Interface edits in a nanobody designed against an HPt domain-containing protein

The target is a protein containing a histidine phosphotransfer (HPt) domain, and the chain shown may be only one domain of it. The site is mostly helical, with a short stretch of loop, and presents both nonpolar and charged side chains.

Target sequence: MIEPNLNYIEQLARGDDSIRQTLIQVIKDEFPDEKKEYFECLKTKNSEIIASNVHRIKHKFSILGLETSYNSAVKLEEVLRNNQSNQGLQEEFENTLAAITKYLKTI

Starting nanobody (VHH) sequence: QVQLQESGGGLVQAGGSLRLSCAASGSIFNYRIMGWYRQAPGKEREFVATILGGRYTNYADSVKGRFTISRDNAKNTVYLQMNSLKPEDTAVYYCAVFEFSLGPFPSSSRYWGQGTQVTVSS

Modelled complex:
């Protein structure tokens, strides 16, 4: 089950609401564009370009407390940088994107 | 580590203006939030304003529309322009820097300046 959460953001903010709100706003502003760019890059079928997008997006998995999804994204990135593909890892990555999209609407 | 030096405090009449500045030492990190907090005598320290990357700003409700935070990345300096000052703005103003890293091992560090007194007379 993919369940984004704010635990890491709360830890980083250390009880400061202004820091917490800033980190949340950065994610809300950046993630939709990063997701859109990922799907555009898939059309290029260029594994290195896609891997760069995965690399950038996976950091948002980490800050949203998605350690398992982060680790899977690391594996997907490695596969892509070796000019290979893995449908299972790609589906998992994209399911995580959808879960984050839904989650950001609730906060 | 990060050393912070505030300047620009002083005594001003109500309705007046002051500009605080805070120079930060050390290396610039991508994820460095700079800000201002204040503490009046007998009160807890309270949030005033923060800025990340020159773009993401946040203000306490009590200062919105009167105070403006900005930064000069080349000088590693944050500013607080305080307009329409009121006696209730009287406090020691502290510069703060919050540095954090993202990734599988997130961490944060928090640094405070020594403070600069702002006194607003009626």
């Amino acid at each position: 089950m993919i369940e984004p959460n704010l635990n890491y953001i709360e830890q980083l903010a250390r009880g400061d609401d202004s820091i917490r709100q800033t980190l949340i706003q950065v994610i809300k502003d950046e993630f939709p564009d990063e997701k859109k760019e990922y799907f555009e890059c898939l059309k290029t079928k260029n594994s290195e370009i896609i891997a760069s997008n995965v690399h950038r997006i996976k950091h948002k998995f980490s800050i949203l407390g998605l350690e398992t999804s982060y680790n899977s994204a690391v594996k997907l990135e490695e596969v892509l940088r070796n000019n290979q593909s893995n449908q299972g890892l790609q589906e998992e990555f994209e399911n995580t994107l959808a879960a984050i999209t839904k989650y950001l609407k609730t906060i | 580590q990060v050393q912070l030096q505030e300047s620009g405090g002083g005594l001003v009449q109500a309705g007046g203006s002051l500009r605080l500045s805070c120079a930060a030492s050390g290396s610039i990190f991508n994820y460095r939030i700079m800000g201002w907090y204040r503490q009046a005598p007998g009160k807890e320290r309270e949030f005033v304003a923060t800025i990340l990357g020159g773009r993401y700003t946040n203000y306490a409700d009590s200062v919105k529309g009167r105070f403006t935070i900005s930064r000069d990345n080349a000088k590693n300096t944050v500013y607080l322009q305080m307009n329409s000052l009121k006696p209730e703005d009287t406090a020691v103003y502290y510069c703060a820097v919050f540095e954090f890293s993202l990734g599988p091992f997130p961490s944060s560090s928090r640094y405070w300046g020594q403070g600069t007194q702002v006194t607003v007379s009626s």

None of these binders has been made or assayed, and all structures and binding effects are predictions. Numbering runs sequentially along each chain and follows no antibody scheme. Target residues are always labelled as such; all others belong to the nanobody's framework or its binding loops, CDR1 to CDR3. Each design derives from the parent sequence, the best one so far.

The first design combines p.Ile33Thr, p.Thr50Ile and p.Phe98Ser, and it greatly underperforms the starting nanobody in silico. In the parent, Ile33 of CDR1 rests against target Ile19 and Thr22, Phe98 of CDR3 meets the same isoleucine, and Thr50 of CDR2 only grazes this area. The variant cannot be placed reliably, but small polar groups at 33 and 98 plausibly leave nonpolar surface uncovered.

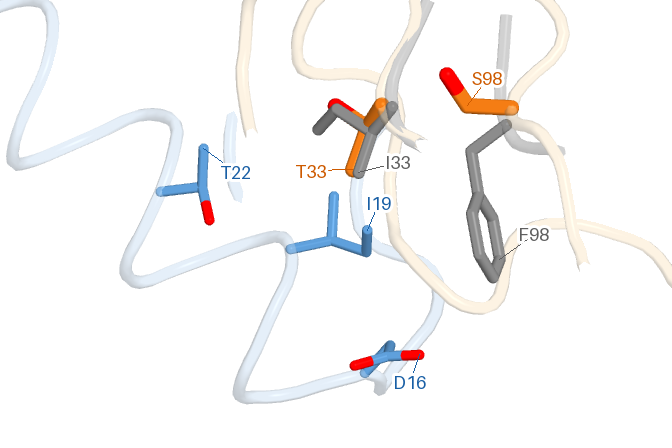
Edits p.Ile33Thr and p.Phe98Ser overlaid on the parent pose, with old side chains gray, new ones orange, and target Asp16, Ile19 and Thr22 blue. These views use one predicted model apiece and draw its polar contacts as dashes; the discussion ignores those that don't recur across predictions.

With p.Phe100Glu, p.Leu102Val and p.Pro104Met, all in CDR3, computed binding goes down sharply. The parent's Phe100 covers target Leu12 and Leu23, Leu102 touches target Ile63, and Pro104 lies against target Tyr70. The new contacts are uncertain, though burying a carboxylate between leucines is likely to be costly.

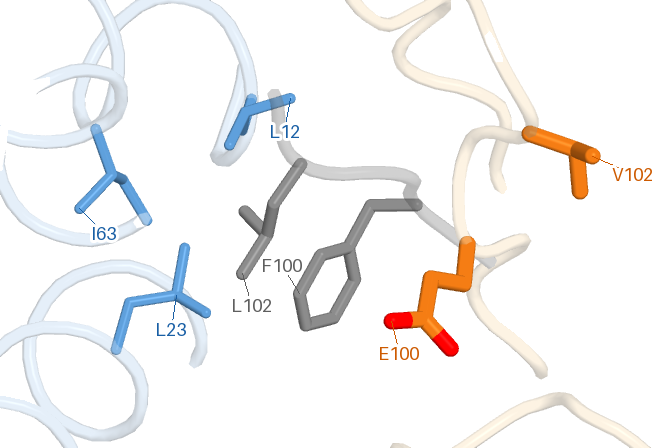
Edits p.Phe100Glu and p.Leu102Val on the parent pose, with target Leu12, Leu23 and Ile63.

The CDR3 combination p.Phe98Arg, p.Leu102Ala and p.Pro106Leu is predicted to be strongly deleterious. It puts a charge where Phe98 meets target Ile19, shortens the side chain facing target Ile63, and replaces a rigid proline lying on target Tyr8 and Leu12. No dependable pose emerges, and any of these could be responsible.

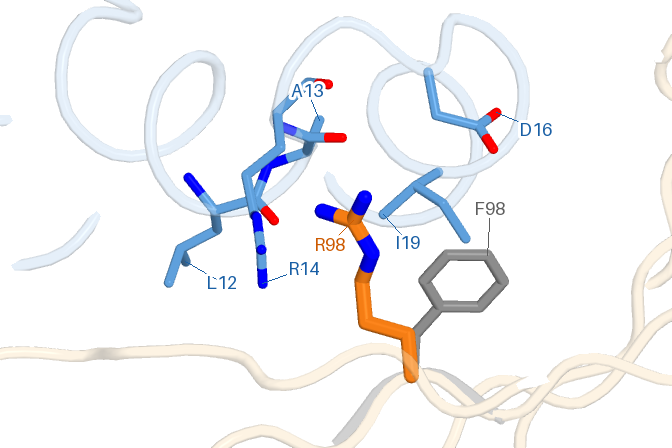
Edit p.Phe98Arg on the parent pose, with target Leu12, Ala13, Arg14 and Ile19.

A design carrying p.Ile33Trp and p.Ser109Thr underperforms in silico. Ser109 in CDR3 has no lasting contact, whereas Ile33 fits against target Ile19 and Thr22. An indole may be too bulky there, although the variant's placement is too uncertain to show a clash.

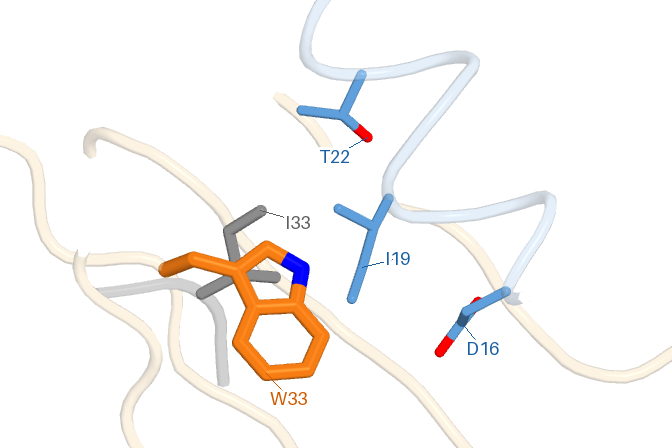
Edit p.Ile33Trp, with target Asp16, Ile19 and Thr22.

The modelled interaction gets weaker with p.Thr50Tyr and p.Tyr56Phe in CDR2. Thr50 brushes target Ser18, Ile19 and Thr22, while Tyr56 leans on target Val26 and Asp29. Crowding at 50 or loss of a hydroxyl near the aspartate could matter, but no reliable structure distinguishes them.

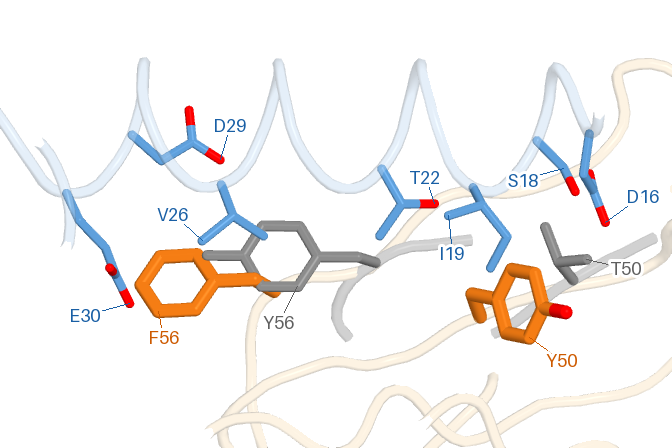
Edits p.Thr50Tyr and p.Tyr56Phe, with target Ser18, Ile19, Thr22, Val26 and Asp29.

The design with p.Leu102Phe, p.Pro104Ala and p.Arg110Leu in CDR3 outperforms the start in silico and becomes the parent sequence. Phe102 and Ala104 keep the contacts with target Ile63 and Tyr70, respectively. Leu110 gives up a hydrogen bond to the backbone of target Ala13, but also removes a positive charge near target Arg14, which it only skims. Elsewhere, Tyr31 gains packing against target Val26 and a hydrogen bond to target Glu30, and Arg55 forms a salt bridge with target Asp29. Reduced repulsion and a larger nonpolar group at 102 may both contribute.

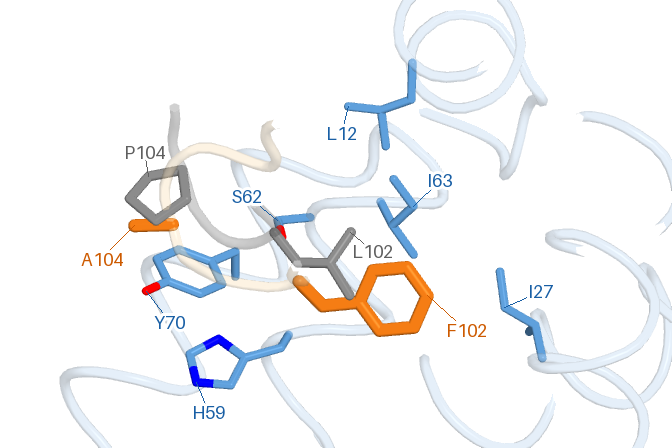
Edits p.Leu102Phe and p.Pro104Ala, with target Leu12, Ile27, Ile63 and Tyr70.

Adding p.Arg55Tyr and p.Asn58Leu in CDR2 sends computed binding far down. In the parent, Arg55 pairs with target Asp29, and Asn58 hydrogen-bonds to target Thr22 and the backbone of target Ser18. The variant's pose is unresolved, but tyrosine lacks the charge and leucine the polar amide, which probably explains the loss.

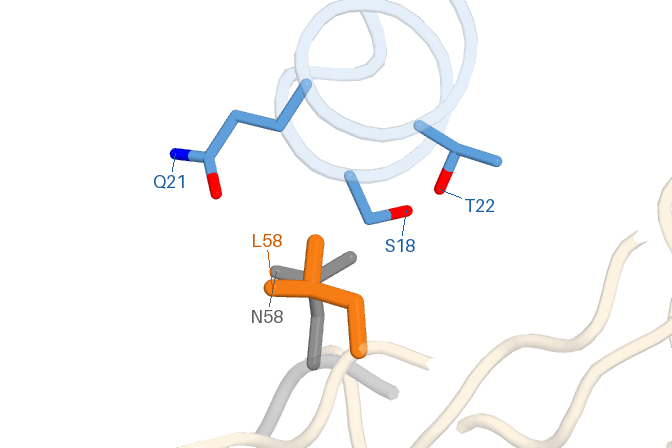
Edit p.Asn58Leu, with target Ser18, Gln21 and Thr22.

Together, p.Tyr31Arg in CDR1 and p.Tyr56Arg in CDR2 are predicted to be beneficial, and both enter the parent sequence. Arg31 trades the tyrosine's contacts with target Val26 and Glu30 for a salt bridge to that glutamate, although it also approaches the positive target Lys60. Tyr56 lies along target Gln25, Val26 and Asp29 and hydrogen-bonds to the aspartate; Arg56 instead forms a salt bridge there, while Arg55 loses its own. Phe98 also gains contact with target Leu23. Charge pairing appears to suit this acidic patch.

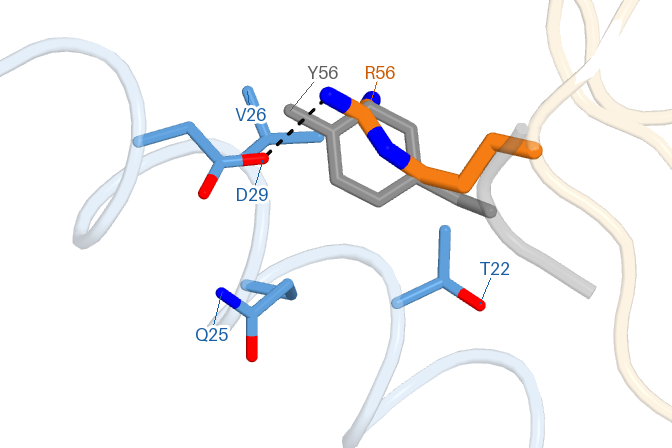
Edit p.Tyr56Arg, with target Thr22, Gln25, Val26 and Asp29.

With p.Phe102Gly and p.Gly103Ile, the modelled interaction gets much weaker. The parent's Phe102 now nestles among target Leu12, Leu23, Ile27 and Ile63, while Gly103 lightly touches target His59 and Ser62. The new arrangement is uncertain, but removing the ring presumably empties this hydrophobic patch, and isoleucine may restrict the loop.

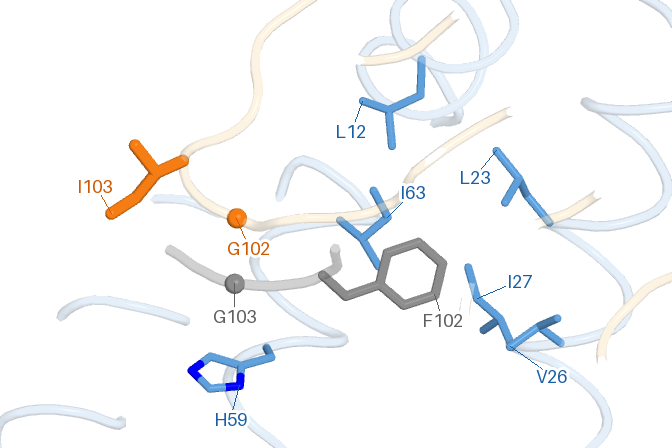
Edits p.Phe102Gly and p.Gly103Ile on the parent pose, with target Leu12, Leu23, Ile27, His59 and Ile63.

A design bearing p.Ser108Lys, p.Ser109Ala and p.Leu110Arg underperforms by a wide margin in silico. Ser108 sits against target Leu12 and hydrogen-bonds to its backbone, while the serine's own backbone bonds to target Arg14. Ser109 and Leu110 merely graze that arginine. A long lysine may disrupt the close fit at 108, though no trustworthy pose confirms this.

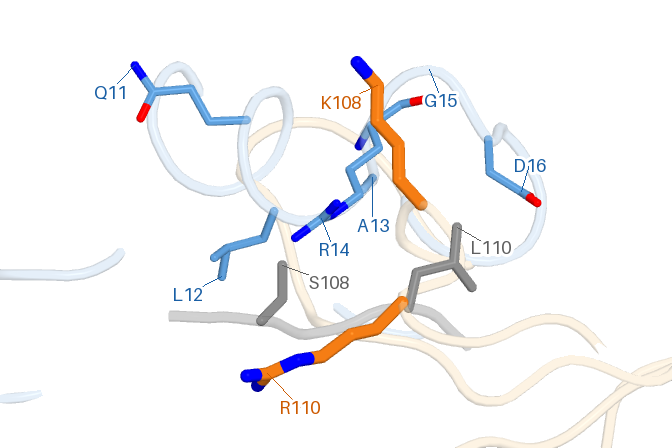
Edits p.Ser108Lys and p.Leu110Arg on the parent pose, with target Leu12, Ala13, Arg14 and Asp16.

Computed binding goes down steeply with p.Ile33Asn, p.Phe98Leu and p.Gly103Leu. In the parent, Phe98 spans target Leu12, Ala13, Ile19 and Leu23, and Ile33 covers target Ile19 and Thr22. A smaller leucine and a polar asparagine probably cover this surface less well, while Leu103 adds bulk where glycine hardly meets the target. The variant's own contacts cannot be assigned.

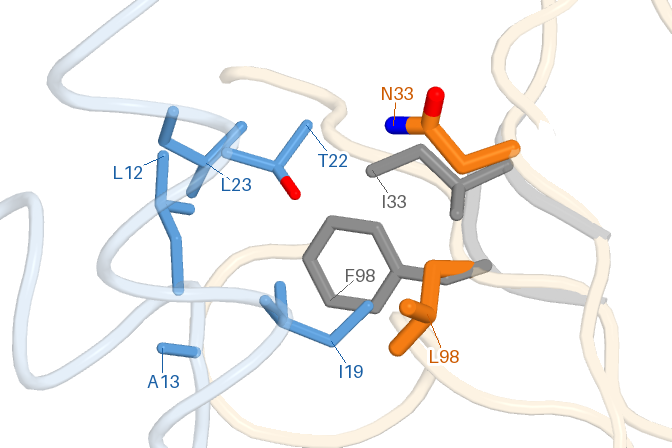
Edits p.Phe98Leu and p.Ile33Asn on the parent pose, with target Leu12, Ile19, Thr22 and Leu23.

The pair p.Leu52Ile and p.Phe105Leu is predicted to be highly deleterious. Leu52 in CDR2 rests on target Thr22, Phe105 in CDR3 has no persistent contact, and the variant has no well-defined pose. The contacts do not explain so large an effect.

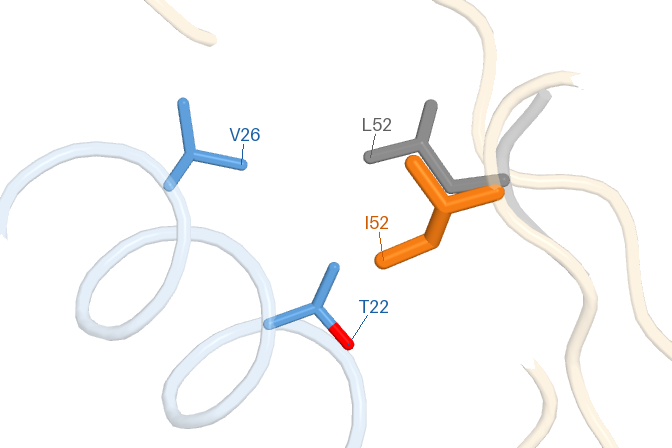
Edit p.Leu52Ile on the parent pose, with target Thr22 and Val26.

With p.Asn30Gly, p.Ser107Gly and p.Leu110Arg, computed binding goes up, and all three join the parent sequence. Position 30 in CDR1 makes no stable contact before or after, and Gly107 brushes target Tyr8 and Leu12 where serine brushes only the latter. The restored Arg110 forms a salt bridge with target Asp16, unlike the starting arginine beside target Arg14. Phe102 also reaches target Val26, and Arg31 is no longer close to target Lys60. The glycines may let the loops settle differently, so the value of Arg110 seems to depend on its surroundings.

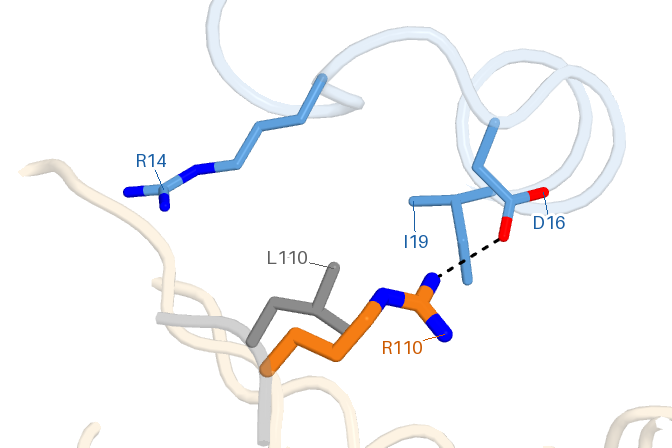
Edit p.Leu110Arg, with target Arg14, Asp16 and Ile19.

The modelled interaction gets far weaker after p.Arg56Glu, p.Phe98His and p.Arg110Lys. Glu56 would face target Asp29 with a like charge, and histidine is more polar than the ring it replaces beside target Ile19 and Leu23. Lysine keeps the charge that pairs with target Asp16, but the placement is too uncertain to tell whether that bridge survives.

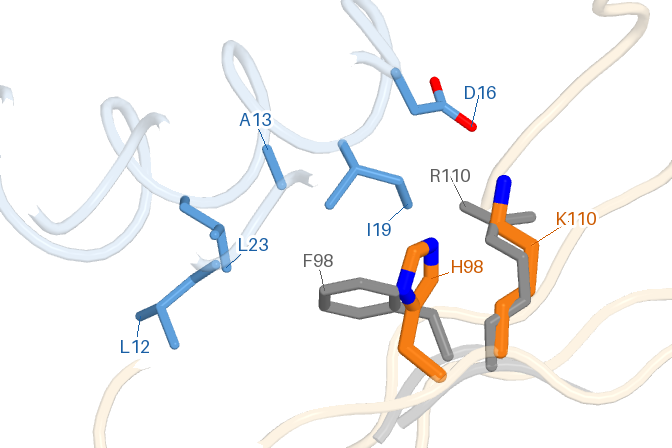
Edits p.Phe98His and p.Arg110Lys on the parent pose, with target Leu12, Asp16, Ile19 and Leu23.

The design with p.Arg31Leu, p.Pro106Ile and p.Ser108Ala heavily underperforms the parent sequence in silico. It removes the charge paired with target Glu30, the proline against target Tyr8, and the hydroxyl beside target Leu12 and Arg14. These losses may add up, but the variant has no reliable pose in which to weigh them.

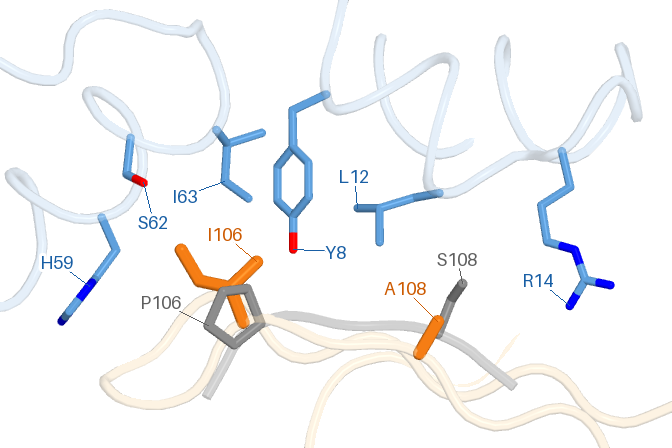
Edits p.Pro106Ile and p.Ser108Ala, with target Tyr8, Leu12 and Arg14.

Combining p.Phe98Lys and p.Arg110Leu is predicted to be severely deleterious. Lysine would bring a charge among target Leu12, Ala13, Ile19 and Leu23, and leucine cannot keep the salt bridge to target Asp16. Both explanations are inferred from the parent, since the variant's position is unclear.

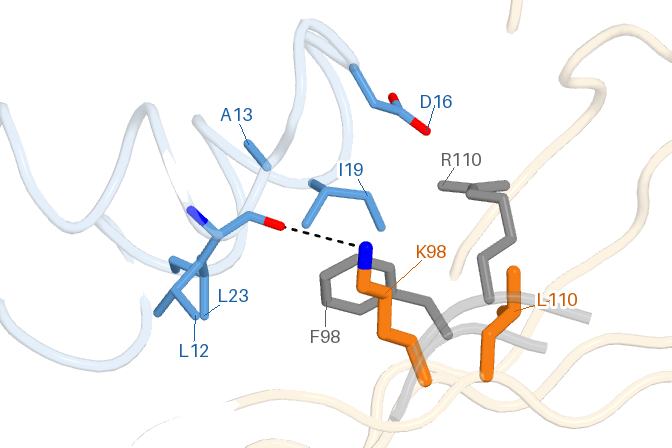
Edits p.Phe98Lys and p.Arg110Leu, with target Leu12, Ala13, Asp16, Ile19 and Leu23.

The best design overall carries p.Asn30Gly, p.Tyr31Arg, p.Tyr56Arg, p.Leu102Phe, p.Pro104Ala and p.Ser107Gly, with position 110 back at arginine. It far outperforms the start in silico, and its interface is predicted with confidence.

Final sequence: QVQLQESGGGLVQAGGSLRLSCAASGSIFGRRIMGWYRQAPGKEREFVATILGGRRTNYADSVKGRFTISRDNAKNTVYLQMNSLKPEDTAVYYCAVFEFSFGAFPGSSRYWGQGTQVTVSS

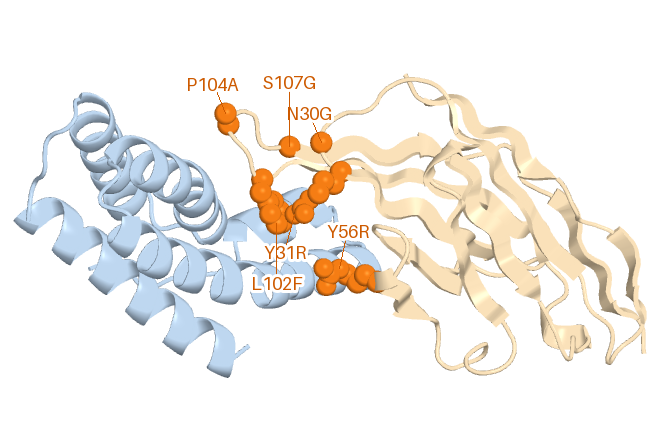
The whole final complex, with the target pale blue, the binder pale orange, and side chains that differ from the start as orange spheres.

For this target, the predictions favor a hydrophobic center bordered by polar and charged contacts, although no edit is assessed alone. Phe98, Phe100 and Phe102 together cover the surface formed by target Leu12, Ala13, Ile19, Leu23, Val26, Ile27 and Ile63. Medium-sized nonpolar residues extend this packing: Ile33 and Leu52 at target Thr22, and Pro106 at target Tyr8. Arginines at 31, 56 and 110 pair with target Glu30, Asp29 and Asp16, respectively, and the small, polar Ser108 hydrogen-bonds to target Leu12 and Arg14. The unedited framework residues Tyr37 and Phe47 add contacts around target Asp16 and Ser18.

The predictions disfavor designs that put charged, polar or smaller side chains in place of the central phenylalanines, a polar or very bulky one at 33, or an acid at 56. They also argue for keeping the hydrogen-bonding groups at 58 and 108, and for a positive charge at 110 where it can reach target Asp16 without crowding target Arg14.